# Side-chain changes in a minibinder against an NlpC/P60 family protein

A phenylalanine set in a loop, between an aspartate and a glycine, is the most distinctive residue of this site on an NlpC/P60 family protein from Paenibacillaceae. Structures and binding changes alike are computed, by a model that assesses predicted interfaces, and none is measured.

Target: MQNKFSFVRKIMTVTLGATILMSAFSVGQASFIPTAAAAVSKADRVVSLALSYKGRITYDFGTRNPSRLIFDCSSFTEFIFAKVGVDLKWGTKYQKYAGHYVSKSNLRKGDLVFFDTIGRNNRAINHVGIYMGSGKFIHDTPSVDGLAISNLSTGFWSTHYVTGRRVL

Starting binder: MTLEEFEDFFKYALRYERANYASLSPEAKRRFADAKRRVAAVTTEAGYRAIIKELYKFLLREQGTY

Predicted starting complex, target first:
Amino acid sequence: MQNKFSFVRKIMTVTLGATILMSAFSVGQASFIPTAAAAVSKADRVVSLALSYKGRITYDFGTRNPSRLIFDCSSFTEFIFAKVGVDLKWGTKYQKYAGHYVSKSNLRKGDLVFFDTIGRNNRAINHVGIYMGSGKFIHDTPSVDGLAISNLSTGFWSTHYVTGRRVL
Amino acid sequence: MTLEEFEDFFKYALRYERANYASLSPEAKRRFADAKRRVAAVTTEAGYRAIIKELYKFLLREQGTY
């Protein structure tokens, strides 16, 4: 029964630590708590920033031109995430391995979402976007020559979805 | 996309064409044929990228990806 005693000690230690350290523990608990809050704040910043560029971005293949606001799908994600301190490499071949895997059902705001846009979904990633929550994502796409908000829960993008990555 | 990603994308698009030729629309058949012909003649990286961009934009729009 060593695990039960270890578990009980951990609970009591955390409880006592939180009680004692709420008066003197502010730095450690505040550091831990603000870190979680900062991650949520980064996700909101990413989505808000991406939305602020809607109507201002031009899509072009193989292009990373922040001064003229000309990007492809993965240079746009690179550009946005750099503004919140996340260094993505240009290219879906690199970004599909960034951060940690996230299942489709566990996607949250600010996650990267990846697709195979050619014919059937053969899981050959060639497109990336930013999940906004509520079954929507924003991406730089040639189909509208700029930023679009598309439905992840139904239609083409749902069936062409390959994977998600969390980098925040 | 990097140039490498363009080349990989085009190779993948050509595999798709071969595997699904009978089911391609007449316009898709023309667009693939045009892309292959133009790639065979192209002498610049910019020209190559333009050919692939046109094909990809068409395929996305044909599939209703708005």

The starting binder has 66 residues, three helices and no reliable placement on the target. Each candidate changes binder residues in the parent, the best design so far, and is compared with it.

## 1. Tyr12→Val, Gln63→His

A ring in helix 1 shrinks, and an amide in helix 3 becomes a ring; neither has known contacts. Predicted affinity is lower. The candidate also lacks a settled position, leaving the cause unclear.

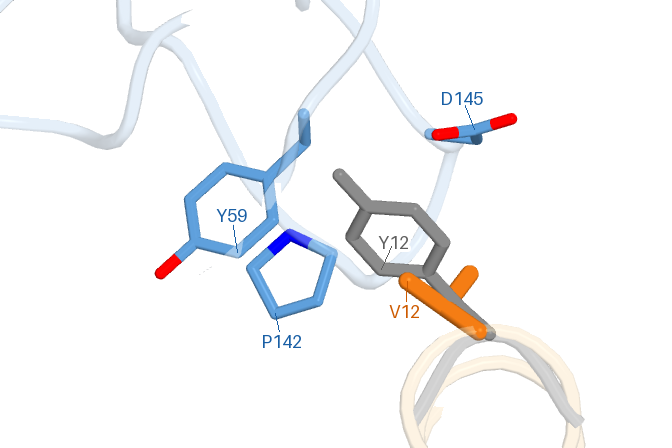
Tyr12→Val with target Tyr59, Pro142 and Asp145, the old side chain in gray, the new in orange and the target's residues in blue. The close-ups each come from a single predicted structure, whose polar contacts are dashed; the text follows the consensus of the predictions, so the two can differ.

## 2. Tyr12→Ser, Thr65→Glu

Tyr12 loses its ring, and the loop at the binder's tail gains an acid, with no partners established for either old residue. Computed binding is about the same. Placement stays uncertain, and the parent is kept.

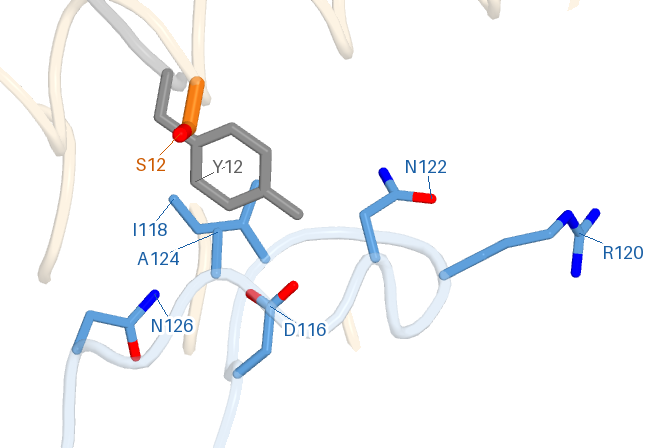
Tyr12→Ser with target Asp116, Ile118, Asn122 and Ala124.

## 3. Met1→Ile, Gln63→Asp

The first residue becomes branched, and position 63 becomes shorter and negative. Their original contacts are unknown. The modelled interaction gets weaker, with no dependable structure to say why.

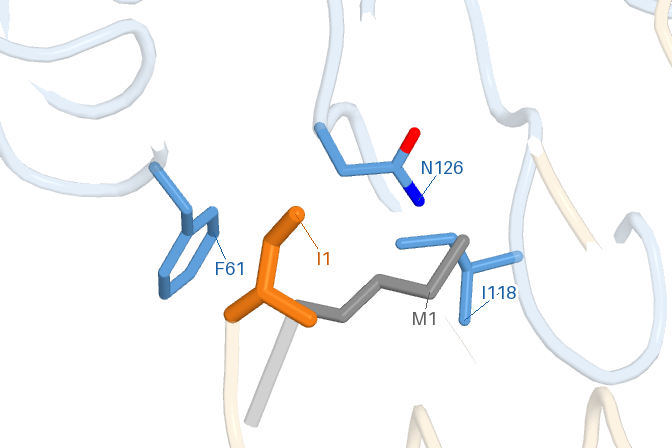
Met1→Ile with target Phe61, Ile118 and Asn126.

## 4. Glu5→Lys, Lys57→Thr

Helix 1 has a charge reversed and helix 3 has one removed, at positions without assigned partners. Computed binding goes down. Neither new side chain can be located on the target.

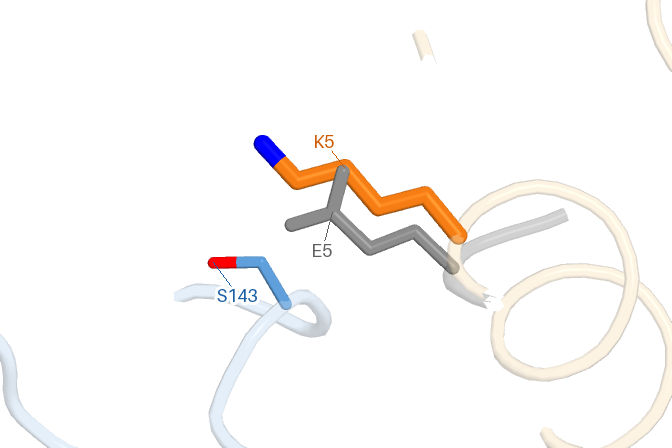
Glu5→Lys with target Ser143.

## 5. Phe9→Ser, Lys57→Trp, Gln63→Ser

Helix 1 loses a ring, while helix 3 gains one and loses an amide. What the old residues touch is unresolved. Predicted affinity is lower, and the three effects cannot be separated.

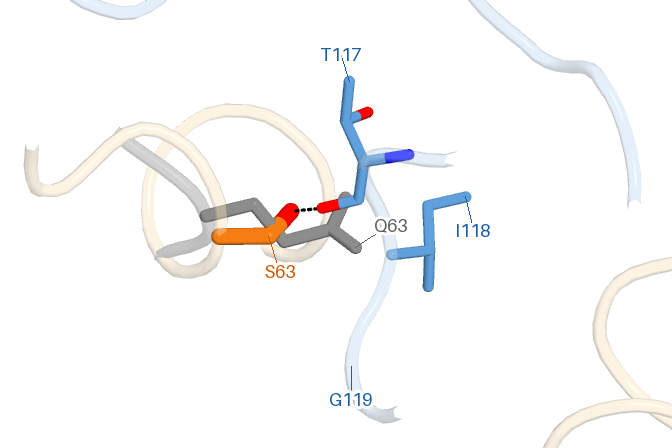
Gln63→Ser with target Thr117, Ile118 and Gly119.

## 6. Phe9→Met, Arg61→Val

A flexible chain replaces the ring in helix 1, and a small hydrophobe replaces a base in helix 3, both without known contacts. The modelled interface deteriorates. Valine suits helices poorly, which may contribute.

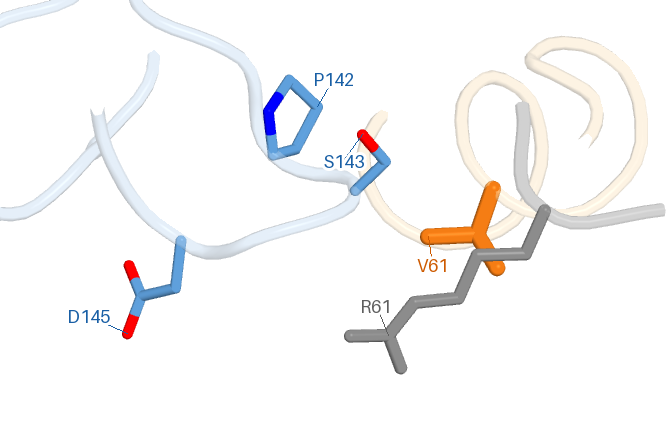
Arg61→Val with target Pro142, Ser143 and Asp145.

## 7. Ile52→His, Leu60→Thr

Two aliphatic residues of helix 3, with no defined partners, become polar. Computed binding goes down. Lost hydrophobic surface is a possible cause, but the binder's position remains uncertain.

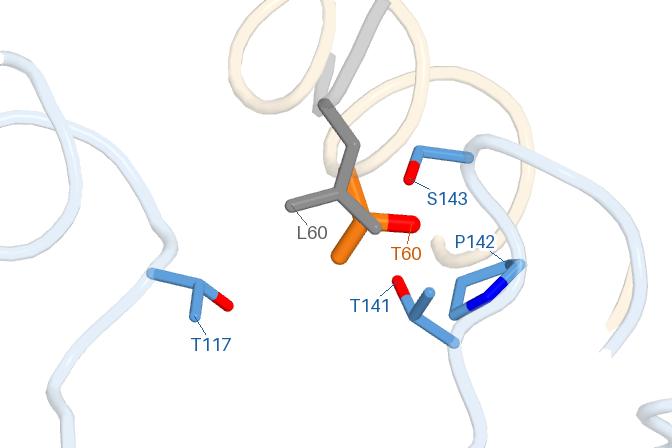
Leu60→Thr with target Thr117, Thr141, Pro142 and Ser143.

## 8. Ile52→Tyr, Lys53→Asn

Neighbors in helix 3, whose contacts are undetermined, become a large aromatic and a short amide. The modelled interaction gets weaker. No trustworthy arrangement emerges to explain it.

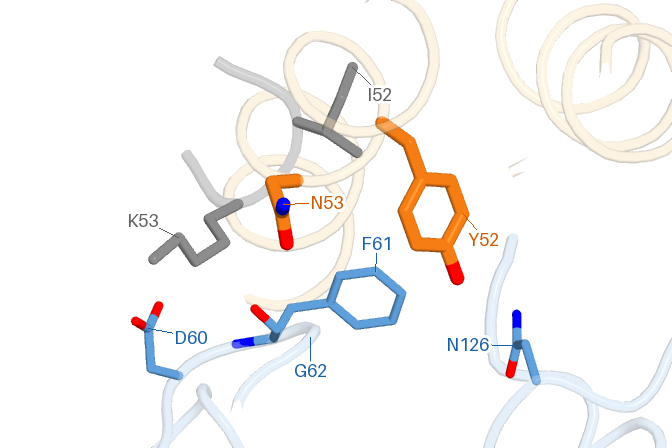
Lys53→Asn and Ile52→Tyr with target Asp60, Phe61, Gly62 and Asn126.

## 9. Ile52→His, Tyr66→Asp

Helix 3 gains an imidazole, and the last residue trades its ring for an acid. Neither old residue has known contacts. Predicted affinity is higher, and this candidate becomes the parent.

The binder now has a defined position. His52 rests on target Phe61, plausibly a favorable meeting of rings, while Asp66 finds no lasting partner. His52 also appears in candidate 7, so its companion change evidently matters, and neither change here earns sole credit.

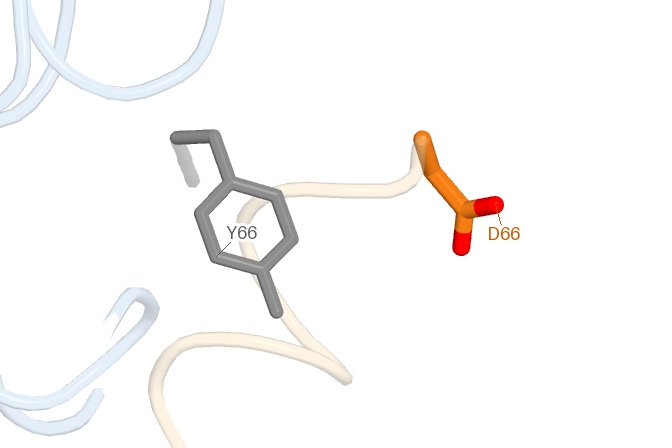
Tyr66→Asp, with no target residue near enough to be drawn.

## 10. Leu60→Trp, Arg61→Gly

In helix 3, Leu60 lies against target Thr117, Pro142, Ser143 and Phe156. Arg61 touches target Ser143 and hydrogen-bonds to its backbone. Computed binding goes down sharply, and the placement becomes unreliable. Tryptophan may overfill the leucine's space, while glycine cannot reproduce the arginine's side-chain contacts and may loosen the helix.

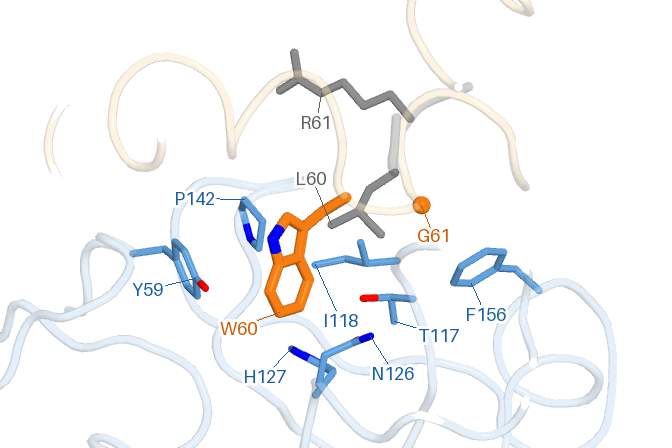
Leu60→Trp and Arg61→Gly with target Thr117, His127, Pro142 and Phe156.

## 11. Glu7→Lys, Tyr21→Pro, Thr65→Glu

Glu7 is in helix 1, and Tyr21 and Thr65 are in loops; none touches the target consistently. The modelled interface improves greatly, and all three changes are carried forward.

Glu65 hydrogen-bonds to target Ser143 and lies against Phe156 and Trp157, suiting a side chain with a polar tip and a nonpolar stem. Lys7 and Pro21 make no stable contact. The binder also shifts: its Glu5 meets target Phe61, and its Lys53 bonds to the backbone of target Tyr59 and takes over the salt bridge to target Asp145 from binder Lys57. Binder Arg49 loses hydrogen bonds to the target's Phe61 backbone and Thr63.

Glu65 is a plausible contributor, but it is not isolated, and it brings no net gain alongside Ser12 in candidate 2.

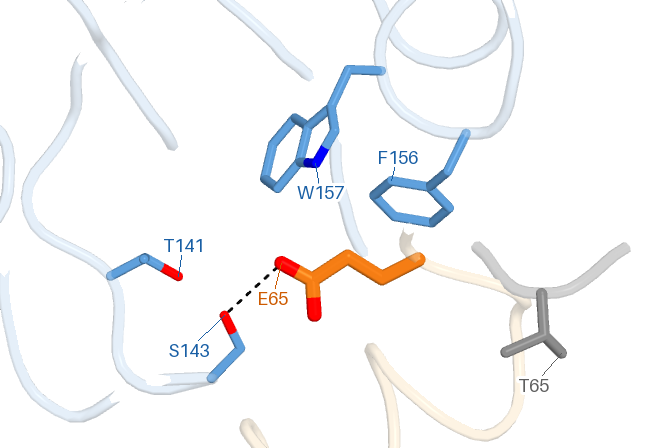
Thr65→Glu with target Thr141, Ser143, Phe156 and Trp157.

## 12. Lys57→Glu, Gly64→Val

Lys57 in helix 3 leans on target Pro142 and Ser143, and Gly64 in the tail grazes target Phe156. Predicted affinity is much lower, with no clear docking position. Glutamate may be repelled by target Asp145, and valine may restrict the turn into the tail.

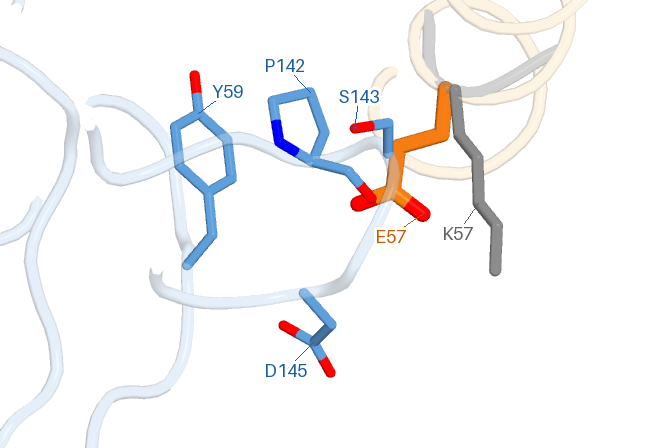
Lys57→Glu with target Tyr59, Pro142, Ser143 and Asp145.

## 13. Lys53→His, Lys57→Glu

Lys53 in helix 3 forms a salt bridge with target Asp145 and bonds to the Tyr59 backbone, while Lys57 contacts target Pro142 and Ser143. The modelled interaction gets far weaker, and the binder's position is lost. Histidine is shorter and mostly neutral, so the pair probably removes an attraction to Asp145 while adding a repulsion.

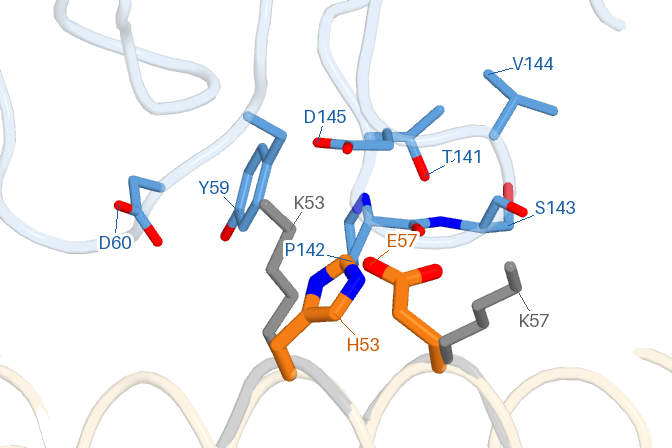
Lys53→His and Lys57→Glu with target Tyr59, Pro142, Ser143 and Asp145.

## 14. Phe9→Tyr, Tyr16→Glu

Along helix 1, Phe9 contacts target Ile118 and Tyr16 covers target Gly119. Computed binding goes down steeply, leaving no dependable arrangement. Glutamate may be a poor substitute for a flat ring over glycine, and the added hydroxyl at position 9 may lack a partner.

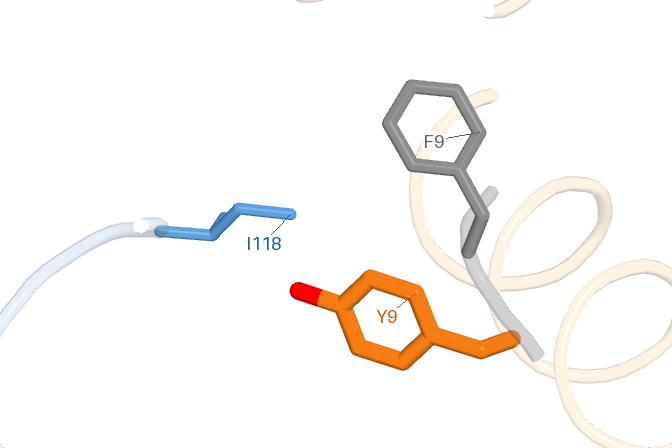
Phe9→Tyr with target Ile118.

## 15. Tyr12→Phe, Lys53→Val

Tyr12 in helix 1 touches target Ile118, and Lys53 in helix 3 engages target Asp145 and the Tyr59 backbone. The modelled interface deteriorates severely, and the placement is again uncertain. Valine can make neither of the lysine's polar bonds, a likely cause, though the missing tyrosine hydroxyl may also count.

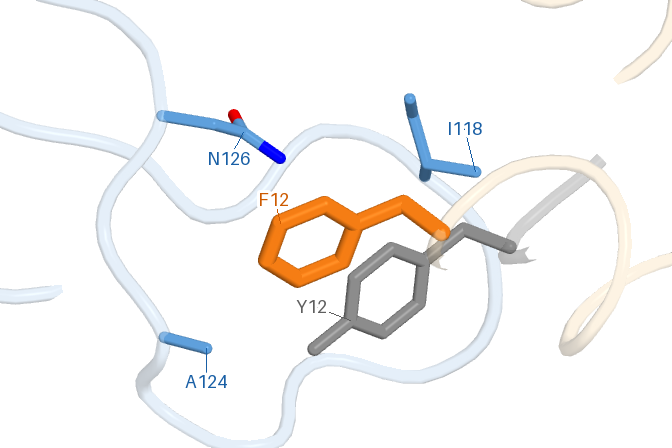
Tyr12→Phe with target Ile118, Ala124 and Asn126.

## 16. Glu5→Asp, Phe9→Trp

In helix 1, Glu5 rests against target Phe61, and Phe9 against target Ile118. The modelled interaction gets stronger, making this candidate the parent.

Asp5 forms a salt bridge with target Lys93, and Trp9 keeps the Ile118 contact with a broader ring. Binder Tyr12 gains contact with target Asp116 and a hydrogen bond to Asn122. Binder His52 reaches target Tyr59, while binder Tyr56 leaves target Ile118. The charge pair and larger ring may both help, in unknown shares.

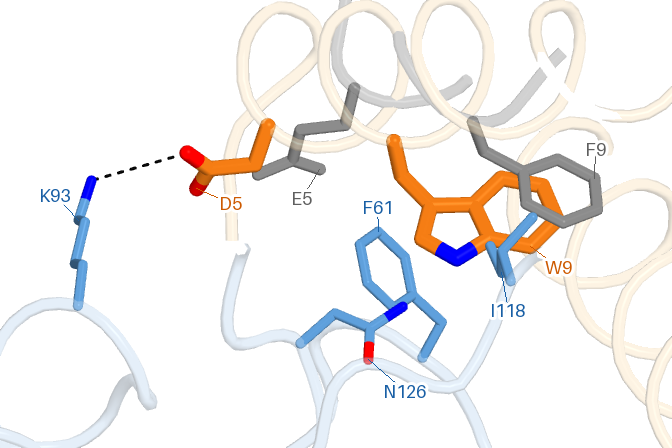
Glu5→Asp and Phe9→Trp with target Phe61, Lys93, Ile118 and Asn126.

## 17. Asp5→Tyr, His52→Glu, Leu60→Gln

Asp5 in helix 1 pairs with target Lys93. In helix 3, His52 contacts target Tyr59 and Phe61, and Leu60 contacts target Pro142, Phe156 and Trp157. Predicted affinity is far lower, and no reliable placement remains. Removing a salt bridge while facing two aromatic patches with more polar groups could explain the loss.

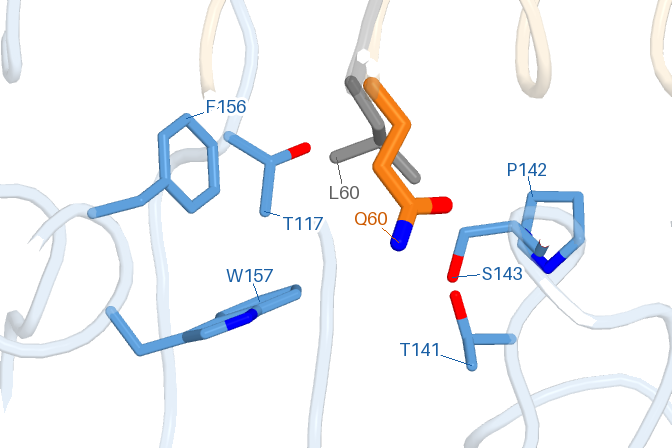
Leu60→Gln with target Thr117, Pro142, Phe156 and Trp157.

## The resulting design and what the site favors

Candidate 16 is the best overall, with a confidently modelled interface and much higher predicted affinity than the start. It carries Glu5→Asp, Glu7→Lys, Phe9→Trp, Tyr21→Pro, Ile52→His, Thr65→Glu and Tyr66→Asp.

Final binder: MTLEDFKDWFKYALRYERANPASLSPEAKRRFADAKRRVAAVTTEAGYRAIHKELYKFLLREQGED

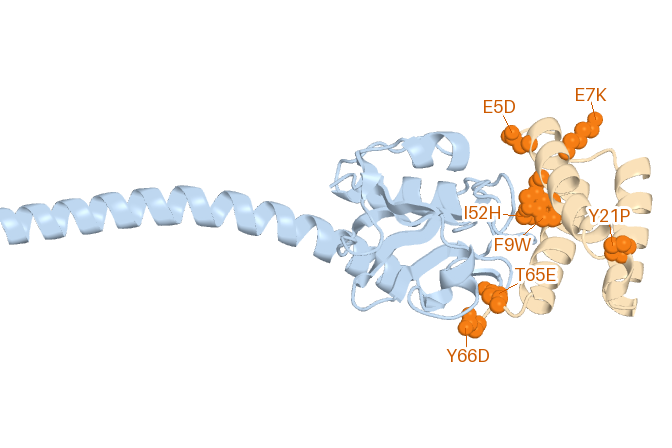
The final complex, with the target pale blue, the binder pale orange and side chains that differ from the start as orange spheres.

Every candidate combines changes, so preferences at single positions are inferences. The predictions favor rings against the target's loops: binder His52 on Tyr59 and Phe61, Phe6 on Phe61, Trp9 and Tyr12 on Ile118, and Tyr16 over Gly119. They also favor a medium-sized hydrophobe, binder Leu60, against target Pro142, Phe156 and Trp157.

Around this packing, the model favors matched polar groups. Binder Lys53 pairs with target Asp145, and binder Asp5 with target Lys93. Binder Tyr12 hydrogen-bonds to target Asp116 and Asn122, binder Tyr56 to Thr117 and His127, and binder Gln63 to the backbone of Thr117 and Gly119. In the binder's tail, the acids Glu65 and Asp66 bond to target Ser143 and the Phe156 backbone, respectively.

The predictions disfavor combinations that remove the binder's Lys53, put an acid at 57, make position 60 bulky or polar, or replace the rings at 16 and 52 with glutamate.